The target is the ubiquinone biosynthesis accessory factor UbiT from Gammaproteobacteria.

Target sequence: MFRLNPDLLFAPFAVLPQRPLAFALAAVLNRALVRERAAGELAFLQGRVFGVVLRDTPVRLAISLRRGRFVAAPAARPDAWVSARLEDYLALIEQRQDPDTLFFQRRLVMSGDTDLGLEVKNLLDRVDPEALPWPLPELMYLGRQLRALAARGKRALAG

Starting nanobody, numbered sequentially along the chain: QVQLQESGGGLVQPGGSLRLSCAASGDISSINSVGWYRQAPGHQRELVAVKNTGGGPGYTESVKGRFTISRDNARKMVYLQMNSLKPEDTAVYYCNALKYGDPDYPEEDVDYWGQGTQVTVSS

The predicted pose of the binder on its target:
Amino acid sequence: MFRLNPDLLFAPFAVLPQRPLAFALAAVLNRALVRERAAGELAFLQGRVFGVVLRDTPVRLAISLRRGRFVAAPAARPDAWVSARLEDYLALIEQRQDPDTLFFQRRLVMSGDTDLGLEVKNLLDRVDPEALPWPLPELMYLGRQLRALAARGKRALAG
Amino acid sequence: QVQLQESGGGLVQPGGSLRLSCAASGDISSINSVGWYRQAPGHQRELVAVKNTGGGPGYTESVKGRFTISRDNARKMVYLQMNSLKPEDTAVYYCNALKYGDPDYPEEDVDYWGQGTQVTVSS
Repeated sequence: MFRLNPDLLFAPFAVLPQRPLAFALAAVLNRALVRERAAGELAFLQGRVFGVVLRDTPVRLAISLRRGRFVAAPAARPDAWVSARLEDYLALIEQRQDPDTLFFQRRLVMSGDTDLGLEVKNLLDRVDPEALPWPLPELMYLGRQLRALAARGKRALAG
Repeated sequence: QVQLQESGGGLVQPGGSLRLSCAASGDISSINSVGWYRQAPGHQRELVAVKNTGGGPGYTESVKGRFTISRDNARKMVYLQMNSLKPEDTAVYYCNALKYGDPDYPEEDVDYWGQGTQVTVSS
């Protein structure tokens, strides 16, 4: 009767307040992109709101730029947004997948302002996964382990 | 509301080239994805090329390096330049445009399709 469902493995994220998650994303971006922030290369985001949707969960996050820093923003009515499953986001950050392939497969969807979307894609391409700040590598490791467990359980149940 | 109409198909020799055009009418400012699909007799419609907001163009493996998709918003046109055509490229080619709605309301996503244009590469 009970089936192991990847959505159930992400259930704790579904009950978390969205604002702290957006705060965490902003903190990661501020540390991961310190050079770009110092160089003023992020002006394209000034006064704009970019949304992040995790398609396999109810998580909806938004970030903006204020005084040269990434900040959490309300997720309603972003100027542009990106939508994908969590694993696909991780694959992009870890450079295990080509963004154009994910766009081709409709696994990665970008909506809204095209210039904003392109600049955000460029930022994702520049993030070095080995330079990610604590605790993001540990959380990504945990997430991979949970997905592997879910996949193992699904194979056992499918029989 | 968006309406699409393809043109530029025809009969061509192997190794030849064609440029397909897709004229859009209506409000295209909300169109986040444009693409070309094809359907050969007895086969399912397959994605050939796509250009998405925020991404570079994508192509199915069999046409990479030979086909080029482009979009001209000022003229409301989508193009597919097809070079080095092969008999297996013979199909009806369809223009597609997609508006992605609010992520919380997937039913707001709207696909628009053209009527198709025949491309025949003689064998």

All structures and binding outcomes here are computed predictions, with no affinity measurements behind them.

## Variant 1: T53Y/P103R

The starting design is the first template. Its T53 (CDR2) rests on target M110 and T114, and its P103 (CDR3) on target V53 and W81. Does T53Y/P103R make it attach better?

Result: No, it is predicted to attach less well. No reliable pose emerges, and neither mutation can be blamed individually.

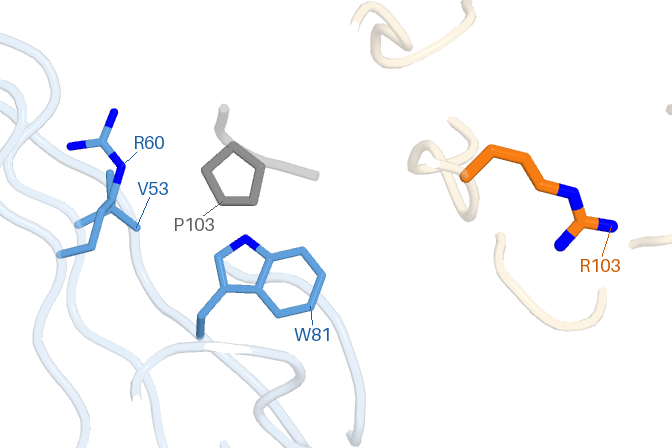
P103R near target V53, R60 and W81, with the old side chain gray, the new one orange and target residues blue. Throughout, dashed lines are the polar contacts of just the one model drawn; the text follows the consensus of the predictions, so the two can differ.

## Variant 2: S33R/G55A/D104E

Binder S33 (CDR1) grazes target R106, G55 (CDR2) grazes target D100, F103 and K121, and D104 (CDR3) forms a salt bridge with target R60. Briefly: S33R/G55A/D104E and binding?

Result: Predicted binding is impaired, and the pose is uncertain. Placing an arginine beside target R106 may cause repulsion.

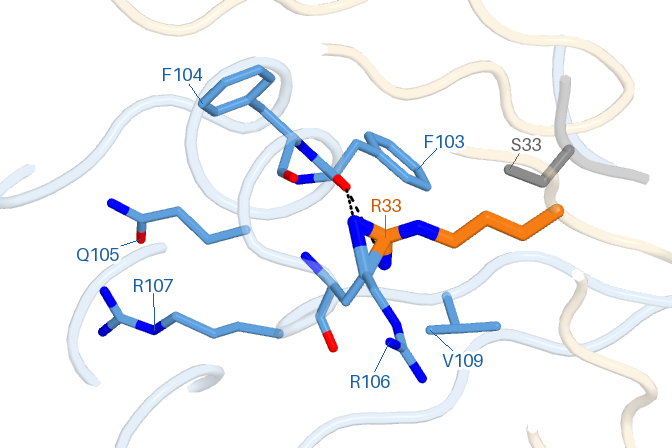
S33R near target F104, R106 and R107.

## Variant 3: T53Y/G55F/D109R

Binder T53 lies against target M110 and T114, G55 only skims the surface, and D109 (CDR3) has no lasting contact. Can I order T53Y/G55F/D109R without losing binding?

Result: Yes, predicted binding improves, and this becomes the template. Binder Y53 sits on target T114, while F55 nestles among target F103, M110, L118 and K121. Binder R109 hydrogen-bonds to the target R106 backbone, despite lying near the like-charged target R55. The pose shifts, costing binder G56 its backbone bond to target D100. Covering a hydrophobic patch with phenylalanine plausibly helps, but the mutations share the credit.

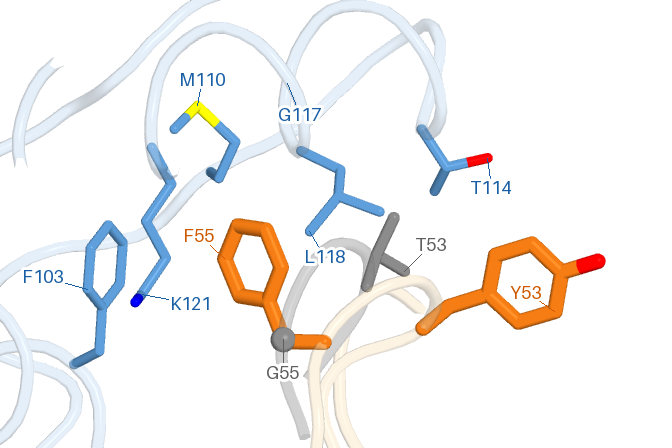
T53Y/G55F near target F103, M110, T114, L118 and K121.

## Variant 4: N52D/G54F

In CDR2, binder N52 brushes target F103, and G54 brushes target T114 and L118. Does N52D/G54F bring about stronger binding?

Result: No, predicted binding roughly matches the template, which stays. Binder D52 meets target F103, and F54 spreads over target M110, S111, T114, G117 and L118. As the pose shifts, binder F55 leaves target L118, and binder N96 and L98 release target R106. Gains and losses seem to cancel.

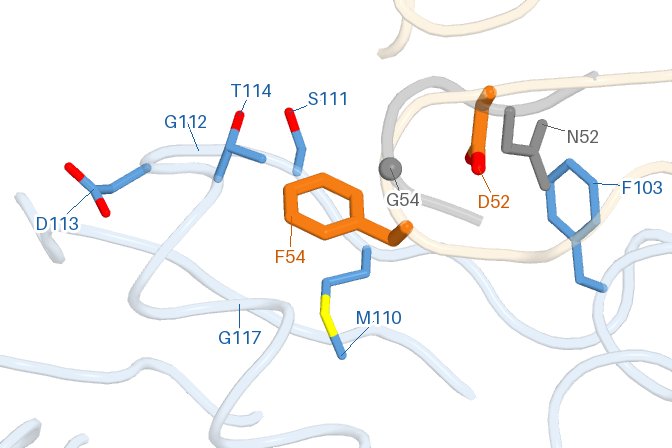
N52D/G54F near target F103, M110, T114 and G117.

## Variant 5: G35Y/G54S/Y100N

Binder G35 (CDR1) lightly touches target R106, and G54 target T114 and L118. Binder Y100 (CDR3) hydrogen-bonds to target R55 and leans on target V109. Does G35Y/G54S/Y100N make a better or a worse binder?

Result: A far worse binder by prediction, with no dependable pose. Tyrosine may crowd the space glycine left beside target R106, though the cause is not isolated.

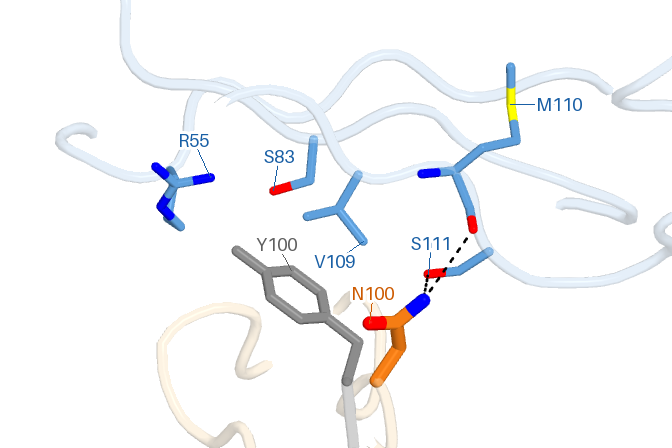
Y100N near target R55, V109 and M110.

## Variant 6: P103R

Binder P103 lies against target W81. After P103R alone, does the binder attach better?

Result: No, it is predicted to attach about as before, and the template stays. The arginine only skims target A76, R77, P78 and W81, suggesting that proline is dispensable on this template.

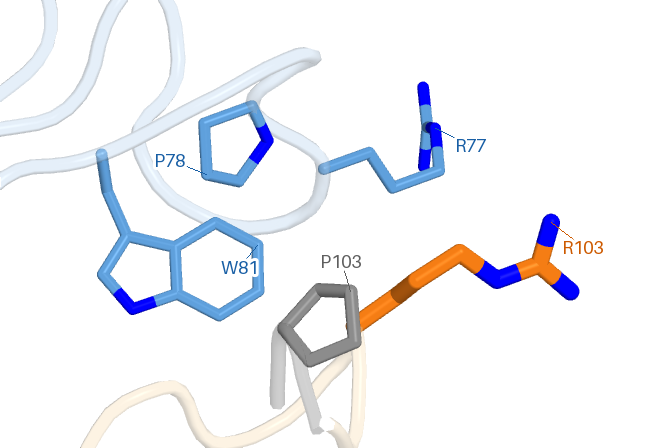
P103R near target R77, P78 and W81.

## Variant 7: Y59W/L98I/R109H

Binder Y59 (CDR2) grazes target F104. In CDR3, L98 presses against target R106, and R109 bonds to that residue's backbone. Briefly: Y59W/L98I/R109H and binding?

Result: Predicted binding is severely impaired, and no trustworthy pose remains. Both CDR3 mutations alter partners of target R106, which may loosen the hold there.

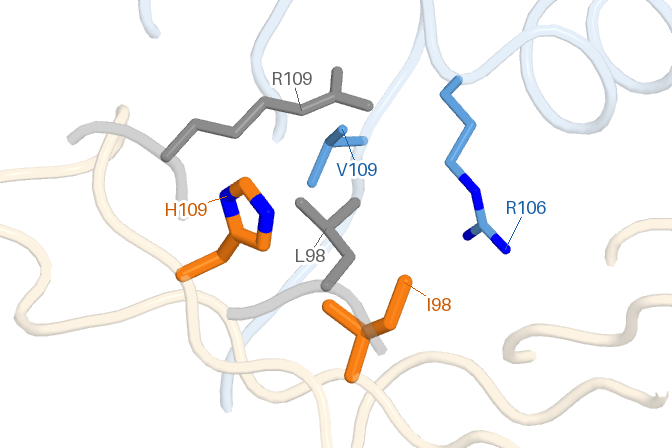
L98I/R109H near target R106 and V109.

## Variant 8: N32G/N96G/Y100D

Binder N32 (CDR1) hydrogen-bonds to target S111, N96 (CDR3) to target R106, and Y100 to target R55. Can I order N32G/N96G/Y100D without losing binding?

Result: No, predicted binding drops sharply, and the pose is unresolved. Glycines cannot replace the asparagines' side-chain bonds, a likely contributor.

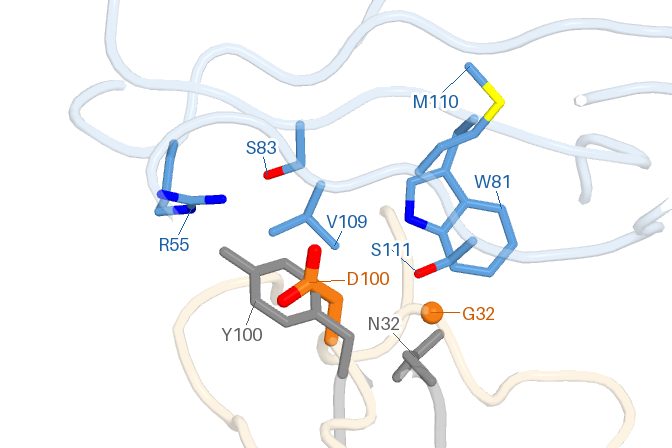
N32G/Y100D near target R55, V109 and S111.

## Variant 9: V34P/G54A

Binder V34 (CDR1) just reaches target R106, and G54 just reaches target T114 and L118. Does V34P/G54A bring about stronger binding?

Result: No, predicted binding weakens greatly, with no reliable pose. Position 54 accepted phenylalanine in variant 4, so alanine's size is an unlikely cause. Proline, which restricts the backbone and lacks an amide hydrogen, may distort CDR1.

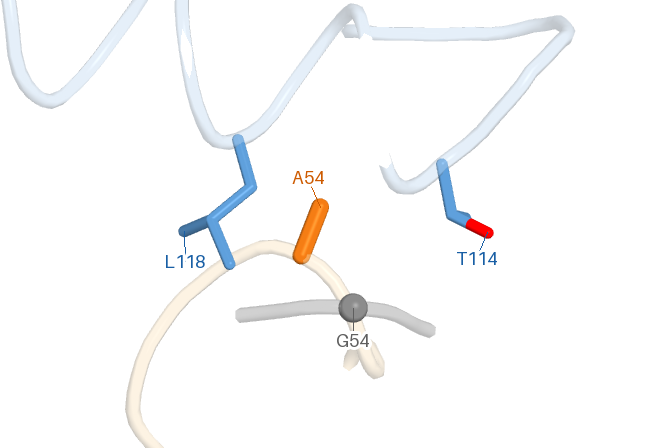
G54A near target T114 and L118.

## Variant 10: Y53L

Binder Y53 rests on target T114. Does Y53L make a better or a worse binder?

Result: A worse binder, as modelled. Leucine still meets target T114, and binder P106 gains contact with target R60, so the contacts do not explain the drop. Tyrosine's broad ring or its hydroxyl may matter.

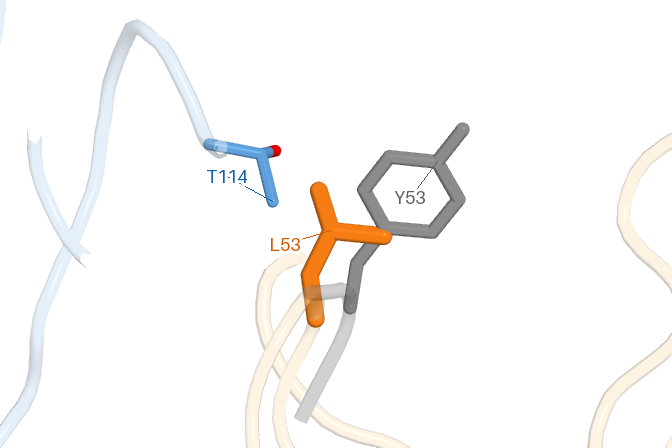
Y53L beside target T114.

## Variant 11: Y53K/F55R/Y100M

Binder Y53 contacts target T114, F55 covers the hydrophobic patch around target F103, and Y100 engages target R55 and V109. After Y53K/F55R/Y100M, does the binder attach better?

Result: No, it is predicted to attach less well. Binder K53 hardly reaches target T114. Binder R55 keeps target F103 and forms a salt bridge with target D100, but gives up target M110, L118 and K121. Binder M100 lies along target W81, S83 and V109 to S111. The new contacts apparently cannot repay the lost aromatic packing.

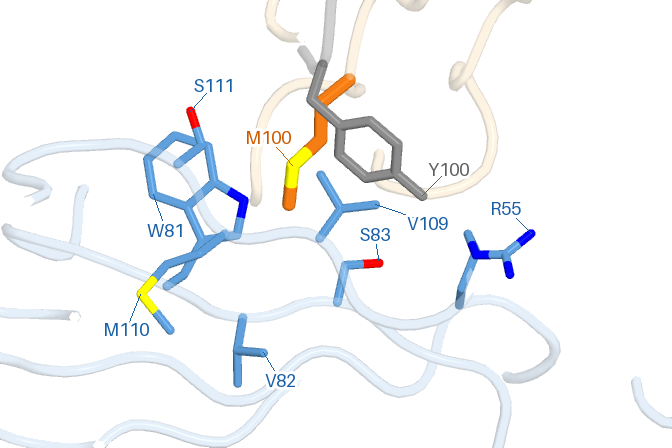
Y100M near target W81, S83, V109, M110 and S111.

## Variant 12: G58Q

Binder G58 (CDR2) makes only glancing contact with target F104. Briefly: G58Q and binding?

Result: Predicted binding improves, making this the template. Glutamine lies against target F104 and hydrogen-bonds to the target D100 backbone. Binder T60 also meets target F104, and binder Y100 reaches target M110 and S111. A long side chain with a polar tip probably fills room that glycine left empty.

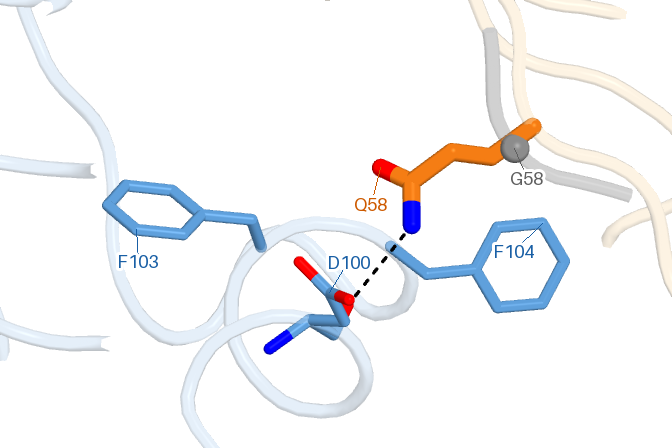
G58Q near target D100, F103 and F104.

## Variant 13: F55S/Q58K/P103R

Binder F55 covers target F103, M110, L118 and K121, Q58 engages target D100 and F104, and P103 touches target R77 and W81. Can I order F55S/Q58K/P103R without losing binding?

Result: No, predicted binding falls steeply, leaving no credible pose. P103R alone was neutral earlier, so suspicion falls on losing the phenylalanine ring, the glutamine amide, or both.

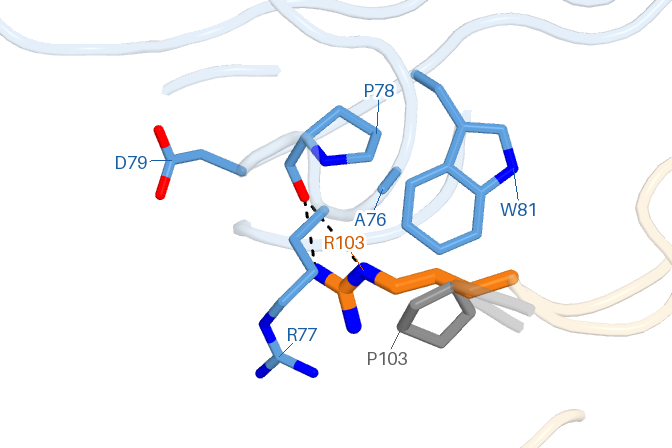
P103R near target R77, D79 and W81.

## Variant 14: N32F

Binder N32 hydrogen-bonds to target S111. Does N32F bring about stronger binding?

Result: No, predicted binding weakens. The ring contacts target F103, V109, M110 and T114, but the hydrogen bond disappears. Binder Y53 gains a bond to target D115 while losing target M110, S111 and G112. The bulky ring seems to displace a useful neighbor.

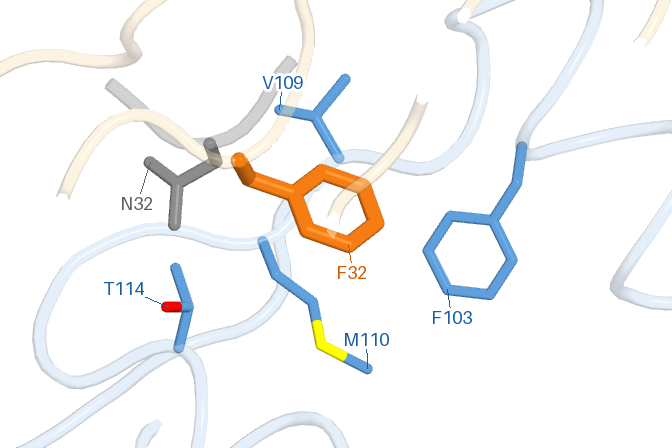
N32F near target F103, V109, M110 and T114.

## Variant 15: N52G/Y53H

Binder N52 bonds to the target F103 backbone. Binder Y53 now spans target M110, S111, G112, T114 and G117, bonding to the backbone of target G112 and D113. Does N52G/Y53H make a better or a worse binder?

Result: A far worse binder by prediction. Glycine scarcely touches target F103, and histidine manages only contact with target S111 and a bond to target T114. Binder Q58 also loses its bond to target D100. The smaller residues probably undo CDR2's hold on the target backbone.

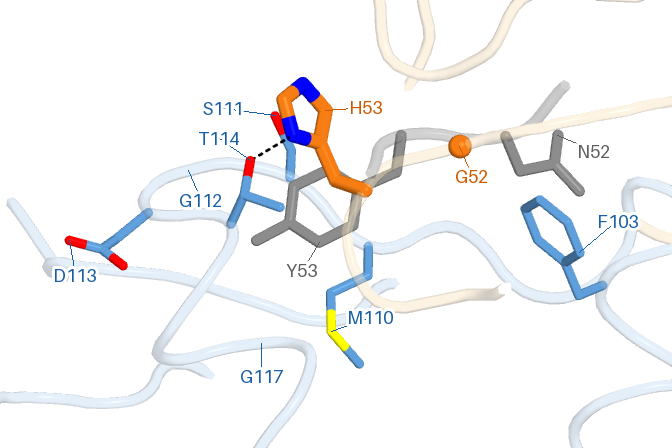
N52G/Y53H near target F103, S111, G112, D113 and T114.

## Variant 16: Y100T/P103R

Binder Y100 lies along target V109 to S111 and bonds to the target M110 backbone, while P103 touches target R77 and W81. After Y100T/P103R, does the binder attach better?

Result: Yes, it is predicted to attach better, and becomes the template. Binder T100 makes little contact, but binder N32 now bonds to the target M110 backbone. Binder R103 lies against target W81 and the like-charged R77, bonds to the target P78 backbone and forms a salt bridge with target D79. Since P103R alone was neutral on an earlier template, the smaller threonine may let CDR3 settle so that arginine reaches these partners.

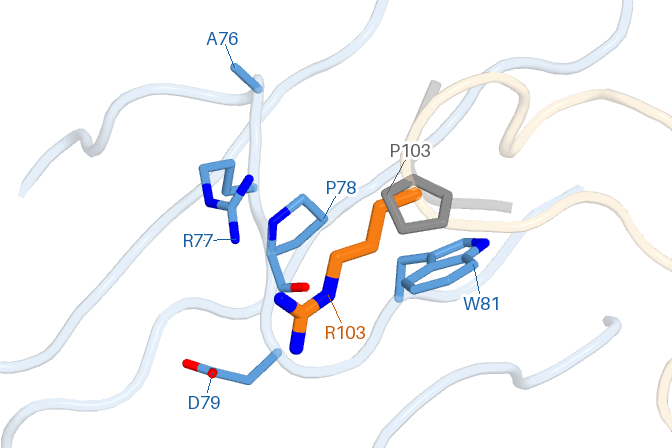
P103R near target R77, P78, D79 and W81.

## Variant 17: N96T

Binder N96 hydrogen-bonds to target R106. Briefly: N96T and binding?

Result: Predicted binding is severely impaired, with no reliable pose. Short, branched threonine probably cannot reproduce asparagine's reach. Variant 4 lost this bond without a net penalty, so local fit may matter too.

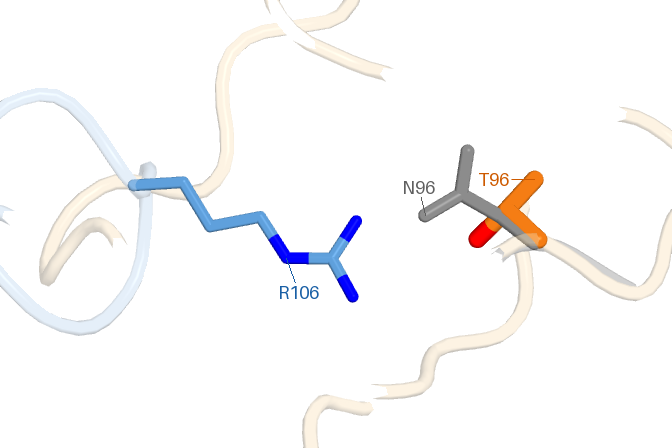
N96T beside target R106.

## What the target wants

The best design is variant 16, carrying T53Y/G55F/G58Q/Y100T/P103R/D109R. It is predicted to bind far better than the start, with moderate confidence in its interface.

Final sequence: QVQLQESGGGLVQPGGSLRLSCAASGDISSINSVGWYRQAPGHQRELVAVKNYGFGPQYTESVKGRFTISRDNARKMVYLQMNSLKPEDTAVYYCNALKTGDRDYPEERVDYWGQGTQVTVSS

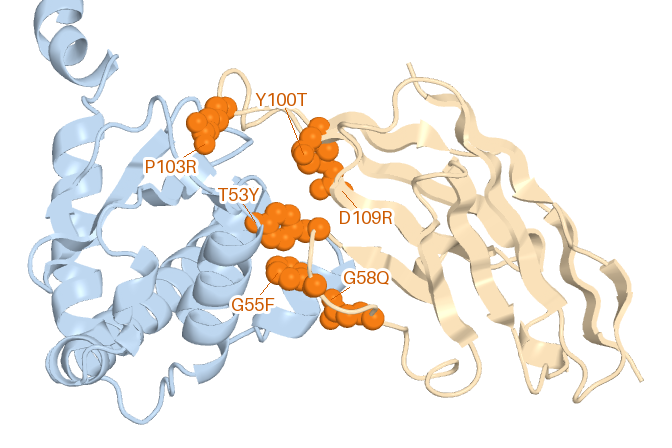
The final complex, with the target pale blue, the binder pale orange and side chains that differ from the start as orange spheres.

The predictions favor aromatic residues in CDR2: phenylalanine at binder position 55 over target F103, M110, L118 and K121, and tyrosine at 53 beside target T114, bonding to the nearby backbone. Binder L47, V50 and Q58 surround target F104, while the amides of binder N52, Q58 and N32 bond to the target's backbone or its S111.

Target R106 appears to be another anchor, held by binder S33, V34, Y37, N96, L98 and R109, with asparagine strongly preferred over threonine at 96. Further along CDR3, the predictions favor threonine at 100 together with arginine at 103, which pairs with target D79. Binder P106 and E107 add packing and a salt bridge at target R60.

The predictions argue against leucine at binder position 53, phenylalanine at 32 and threonine at 96, each unfavorable alone. Less certainly, because they came in combinations, they also discourage polar replacements for binder F55 and bulk or proline at binder positions 33 to 35.